Client: The target is an ArsR family DNA-binding transcriptional regulator from Paenibacillaceae.

Target sequence: MEYFEQCTNLFRTLGDPARQQIILLLGKHGPMNVKSITEHSHLSRPAISHHLKLLKQAEIVTIRQQGTEKYYALDAGSAMKLMKDLIAAFEKECPPEAAGGEEGAGQPCEGGAAAER

Starting binder: STMLERISIKILDEMDDILIFIIIIAASGPENKKKGKDLARMFLRLLKKMKALGYDAQDKIDKLEEFLKQ

Here is the predicted structure of the unmutated complex.
């Protein structure tokens, strides 16, 4: 169940329009510092900094040090893996009969007996 | 079955946010466009299985299919 809480935090983070805009900026422009992100937003610098902390906690961004400046870079790898793990968790619990219609077998999935337990 | 139900409800509840992530990633350059579309196809297959199990997933299926047309 531990990945459920990671998914919950990720999905909550993804649902905020301000954080969505920051992700788009990083995807479009590459790594950016807080000053540069703030200049592309109507939000205050403290609000941007707070959103970046949440994005870092959700492992959507990483920090790259460039001289004395911190640059935030989009790194969707962890979030992609978490979403694939969520899909895999569903597939593990899904009855094969309900899912099996695509395998080219002529047998209908009747499913109901397996669901009784 | 209880675990399947909990996972299914979780995915349906969060599917709009997942779709927003997919759209944003796909807009983040050519490399990420493919990754976003691949993830969308994975969730589409999953949602179709959920529909077959009796979950109300058609709205989310429609949204993913619309995204994949683009």

Consultant: Every structure and every effect on binding here is computed, and none has been checked by experiment.

Client: What does K35F do to the starting binder?

Consultant: Lys35, on the binder's second helix, only grazes target Met80. With the swap, predicted affinity falls sharply. Phenylalanine does rest against Met80, so the cost may come from replacing a charge with a greasy ring at the interface's edge. The start remains the reference, meaning the best design so far.

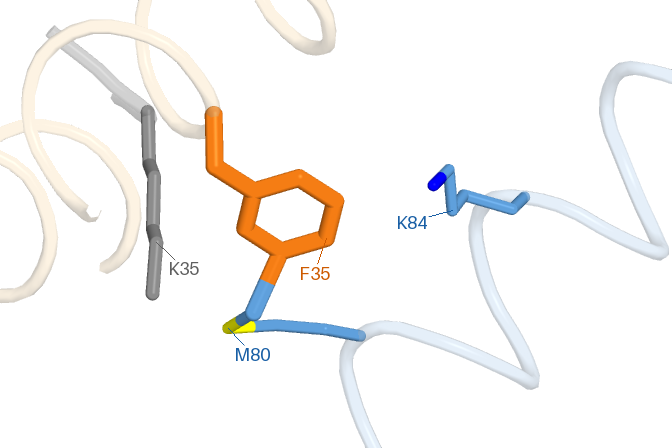
K35F beside target Met80 and Lys84, with the old side chain gray, the new one orange and target residues blue. These views use one predicted model apiece and draw its polar contacts as dashes; the text goes by what most predictions agree on, which may be fewer bonds.

Client: What about E14N+D17S?

Consultant: On the first helix, Glu14 lies against target Phe11, while Asp17 brushes target Phe11, Leu14 and Gly15. The pair ranks better and becomes the reference. Asn14 keeps Phe11, Ser17 settles against Leu14, and binder Ser1 gains a hydrogen bond to target Glu93. Shedding negative charge beside hydrophobic residues may help, though neither swap can be credited alone.

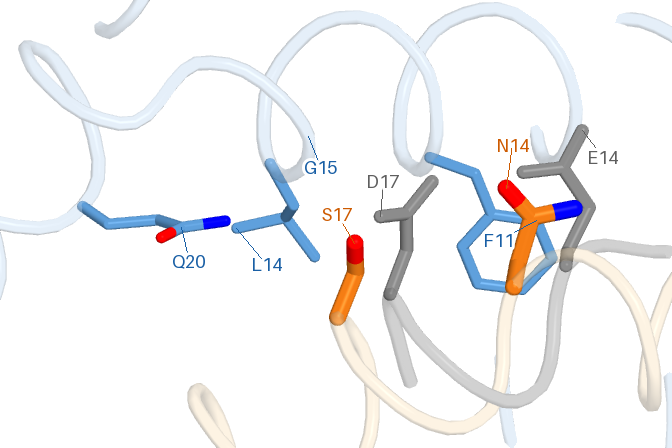
E14N+D17S with target Phe11, Leu14, Gly15 and Gln20.

Client: How does K35L+K49M fare?

Consultant: These second-helix lysines now contact target Met80 and Phe90, respectively. Replacing them is predicted to be very harmful. Met49 keeps Phe90, but Leu35 only skims target Met80 and Lys84. As with K35F, losing the charge at 35 is a plausible cause, although Met49 may contribute.

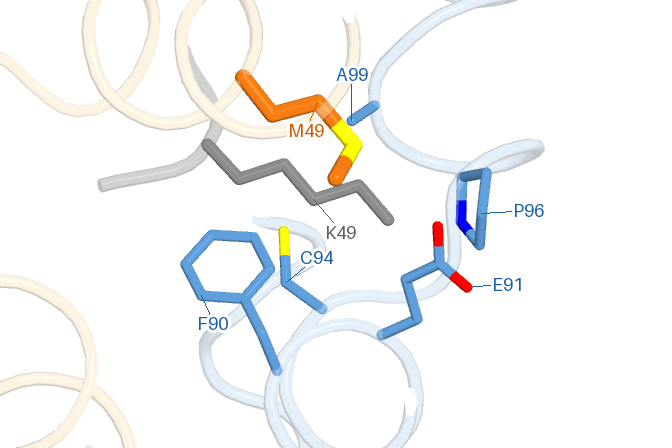
K49M near target Phe90, Glu91 and Cys94.

Client: And K35N+M50K?

Consultant: Lys35 meets target Met80, and Met50, further along the second helix, meets target Phe90. This trial ranks far worse. Asn35 still reaches Met80, but Lys50 finds no lasting partner, and the binder's N-terminal end loses contacts with target Glu93 and Cys94. A charge probably suits the Phe90 patch poorly, though the swaps are not separated.

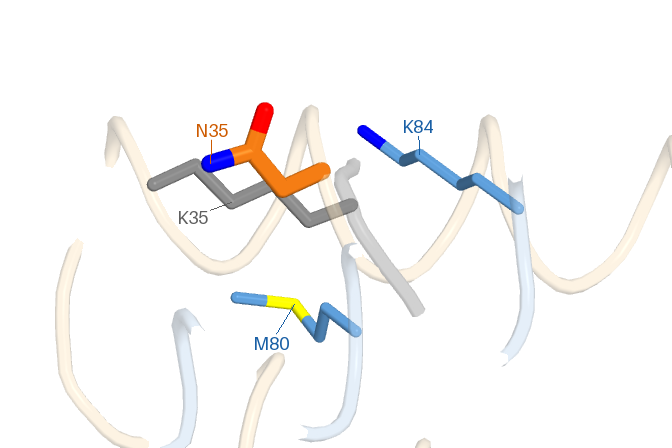
K35N with target Met80 and Lys84.

Client: What happens with R6Y?

Consultant: Arg6, early in the first helix, leans on target Phe4. Predicted affinity falls. Tyrosine also touches Phe4, but binder Ile7 loses target Leu86 and binder Lys10 loses target Phe11. In this reference, the ring may unsettle its neighbors.

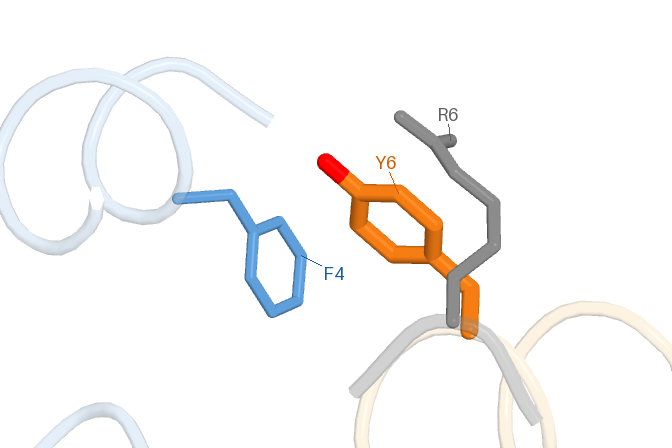
R6Y next to target Phe4.

Client: What does F43M do?

Consultant: Phe43, on the second helix, spans target Met83 and Ile87. The swap is predicted to be harmful. Methionine holds only Ile87, and new contacts elsewhere do not compensate. The broad, rigid ring probably covers this hydrophobic surface better than a flexible chain.

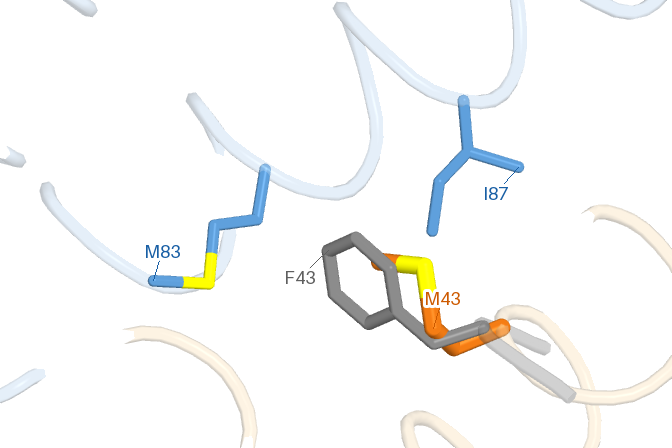
F43M with target Met83 and Ile87.

Client: How about L46A?

Consultant: Leu46, a turn further on, touches target Ile87 and Phe90. Predicted affinity rises, making this the reference. Alanine keeps only Phe90, while binder Leu39 gains target Met80 and binder Lys49 gains target Cys94. Some first-helix contacts are lost, but the smaller side chain may let the second helix seat more comfortably.

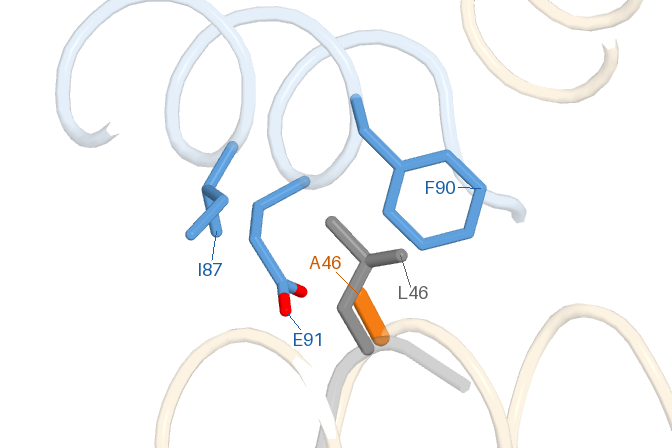
L46A beside target Ile87, Phe90 and Glu91.

Client: What comes of I11V+M50Y?

Consultant: Ile11, on the first helix, contacts target Leu86, and Met50 contacts target Phe90. The design ranks far worse. Val11 touches both, while Tyr50 hydrogen-bonds to the backbone of target Phe90 and Cys94. However, binder Leu4 loses Phe90 and binder Ile7 loses Leu86. The pair may disrupt existing packing that is worth more than the new bonds.

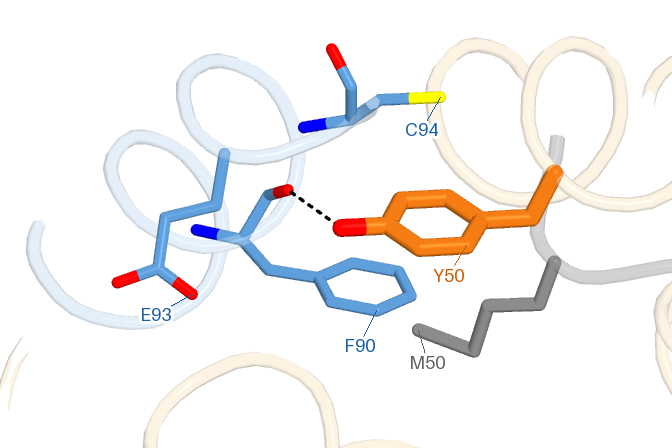
M50Y with target Phe90, Glu93 and Cys94.

Client: And K10M+I24G?

Consultant: Both are on the first helix. Lys10 touches target Phe4 and Phe11 and hydrogen-bonds to target Thr8, while Ile24 lies against target Ile23 and Leu24. The pair is predicted to be helpful and joins the reference. Met10 nestles among target Phe4, Cys7, Thr8, Phe11 and Leu86, a largely nonpolar pocket that plausibly suits it. Gly24 makes little contact but may allow a closer approach, as binder Ser17 gains a hydrogen bond to target Gln20 and binder Phe21 reaches target Ile60. Either swap could be responsible.

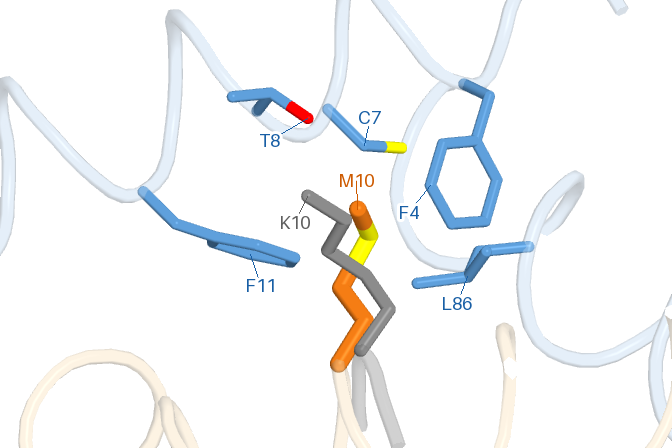
K10M among target Phe4, Cys7, Thr8, Phe11 and Leu86.

Client: What is the effect of I18A+F21H?

Consultant: On the first helix, Ile18 contacts target Phe11 and Met83, and Phe21 sits among target Leu14, Ile60, Ala79, Met80 and Met83. The pair is predicted to be harmless, and the reference stays. Ala18 keeps Met83, and His21 keeps Leu14, Ala79 and Met83. The contacts do not explain why thinner packing costs so little.

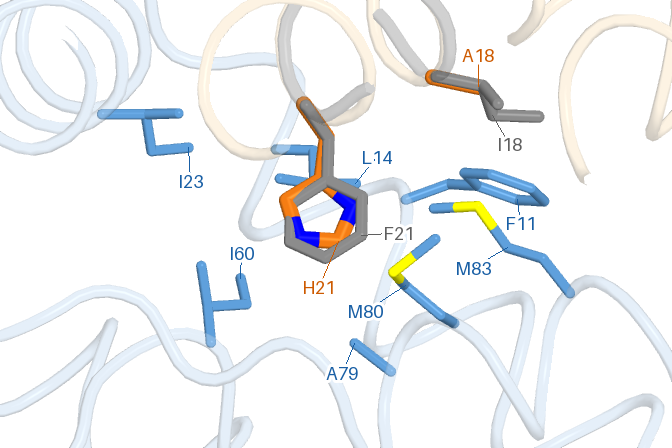
I18A+F21H with target Phe11, Leu14, Ile60, Ala79, Met80 and Met83.

Client: How does F21Y+M42K compare?

Consultant: Phe21 occupies that same pocket, and Met42, on the second helix, touches target Lys84 and Ile87. The ranking hardly moves, so neither swap is kept. Tyr21 retains most of the pocket and hydrogen-bonds to the backbone of target Asp75, while Lys42 keeps Ile87. The pocket seems to accept different aromatic rings.

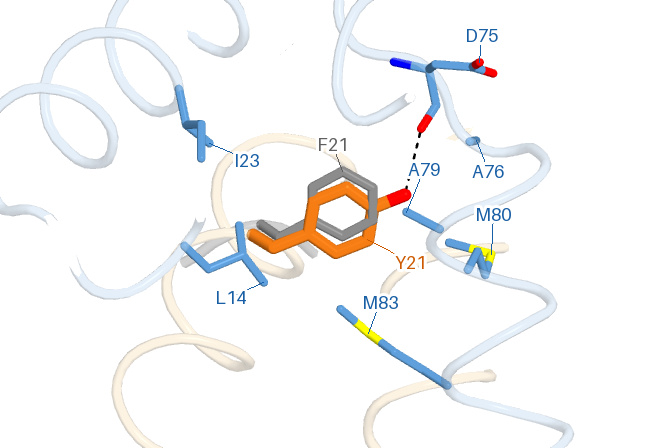
F21Y near target Leu14, Asp75, Met80 and Met83.

Client: What about M10Y+F21I?

Consultant: Met10 fills the pocket by target Phe4 and Phe11, and Phe21 the one by target Leu14 and Met83. This trial ranks worse. Tyr10 hydrogen-bonds to target Thr8 and the backbone of Phe4, but the binder shifts. Ile21 leaves target Ile60, Ala79 and Met80 for target Leu10 and Phe11. Extra bulk at 10, the missing ring at 21, or both may be to blame.

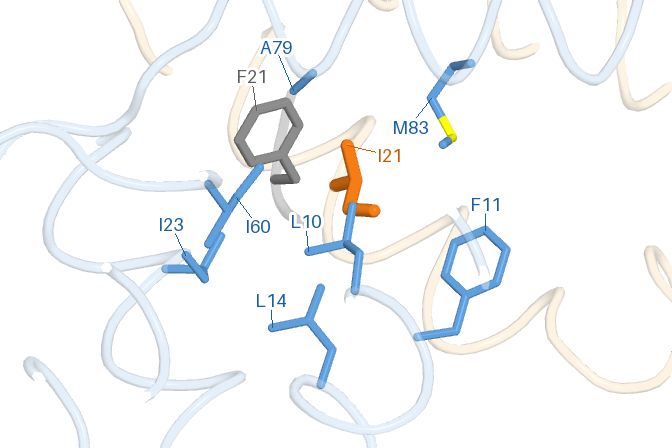
F21I with target Leu10, Phe11, Leu14 and Met83.

Client: And S17D+M42K?

Consultant: Ser17 touches target Leu14 and hydrogen-bonds to target Gln20, while Met42 meets target Lys84 and Ile87. Predicted affinity holds steady, leaving the reference in place. Asp17 preserves both contacts and adds target Gly15, and Lys42 retains Ile87. Charge at 17 therefore looks acceptable here, perhaps because the Gln20 bond survives.

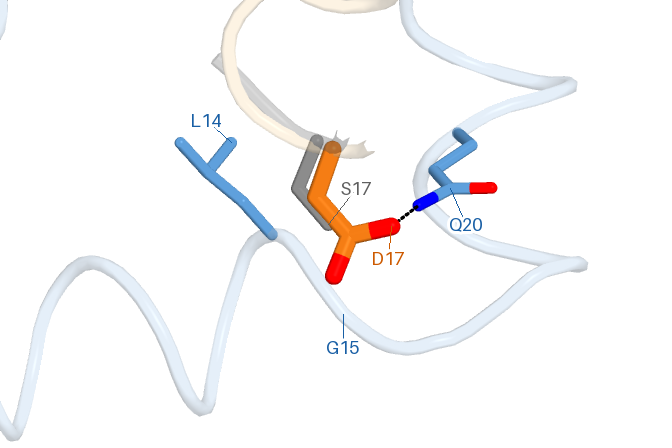
S17D beside target Leu14, Gly15 and Gln20.

Client: What does R6Y do on the current reference?

Consultant: Arg6 still rests on target Phe4. This time the swap is predicted to be harmless, though it is not adopted. Tyr6 touches Phe4 and its neighbors keep their contacts. The intervening swaps, possibly nearby Met10, may make this region more forgiving.

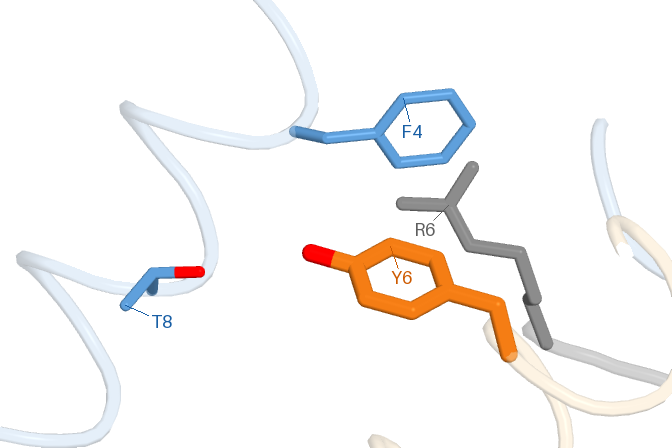
R6Y with target Phe4 and Thr8.

Client: How does M42V+K49L turn out?

Consultant: Met42 contacts target Lys84 and Ile87. Lys49 lies along target Phe90 and Cys94 and forms a salt bridge with target Glu91. The design ranks level with the reference, which stands. Val42 keeps Ile87, and Leu49 keeps Phe90 and Cys94, suggesting that the salt bridge is dispensable.

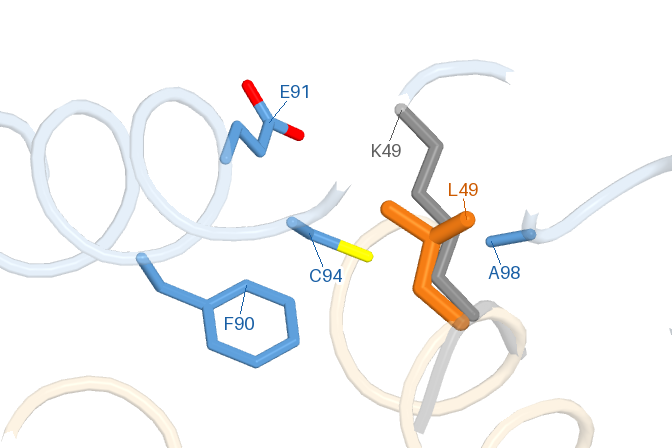
K49L near target Phe90, Glu91, Cys94 and Ala98.

Client: What about A27S+K35E?

Consultant: Ala27, late in the first helix, touches target Gly27, and Lys35 touches target Met80. Predicted affinity is essentially unchanged, and the reference stays. Both new residues keep those contacts. Since every trial with an uncharged residue at 35 ranks far worse, this position may favor a charge of either sign.

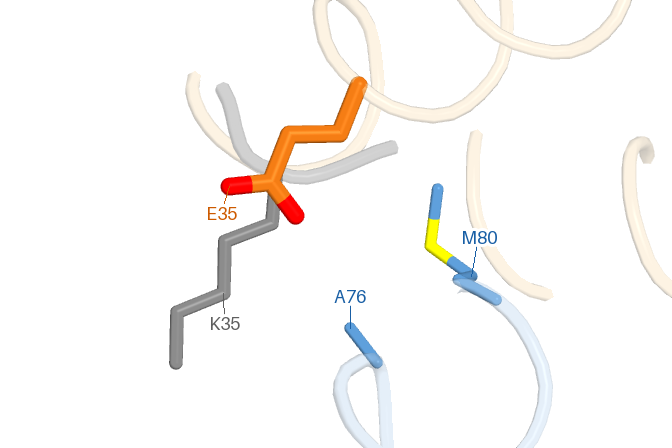
K35E with target Ala76 and Met80.

Client: And R6I+M42D?

Consultant: Arg6 meets target Phe4, and Met42 meets target Lys84 and Ile87. The pair ranks about the same and is not carried forward. Ile6 has no stable contact, Asp42 keeps Ile87, and binder Met10 loses target Cys7. Neither swapped position appears to contribute much here.

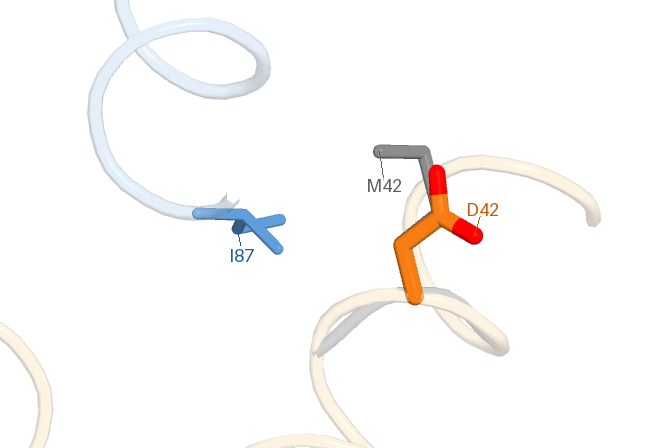
M42D beside target Ile87, with the old binder laid onto the new pose.

Client: Which design is best overall?

Consultant: The one carrying K10M+E14N+D17S+I24G+L46A. It ranks far better than the start, and its interface is predicted with confidence.

Final binder: STMLERISIMILDNMDSILIFIIGIAASGPENKKKGKDLARMFLRALKKMKALGYDAQDKIDKLEEFLKQ

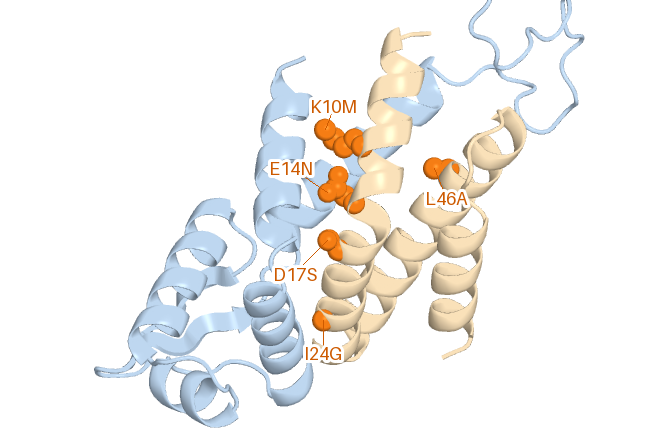
The whole final complex, with the target pale blue, the binder pale orange and side chains that differ from the start as orange spheres.

Client: So what does this target want from a binder?

Consultant: The predictions favor a mostly hydrophobic face across two helices. On the first, binder Leu4, Ile7 and Ile11 cover the patch around target Leu86 and Phe90. Methionine at 10 fits between target Phe4 and Phe11, and an aromatic ring at 21 suits the pocket by target Leu14 and Met83, though both lessons rest on paired swaps. The favored design also has asparagine at 14, glycine at 24, and a small polar residue at 17 bonding to target Gln20.

On the second helix, they favor phenylalanine at 43 against target Met83 and Ile87, a small residue at 46 and methionine at 50 against target Phe90, and a charge at 35. Binder position 42 accepts varied side chains, as do 6 and 49 in the final setting.

They argue against uncharged residues at 35 and methionine at 43 and, less certainly, against lysine or tyrosine at 50 and tyrosine at 10 combined with isoleucine at 21. Extra hydrogen bonds bring no predicted gain in the trials where they come with disturbed hydrophobic packing.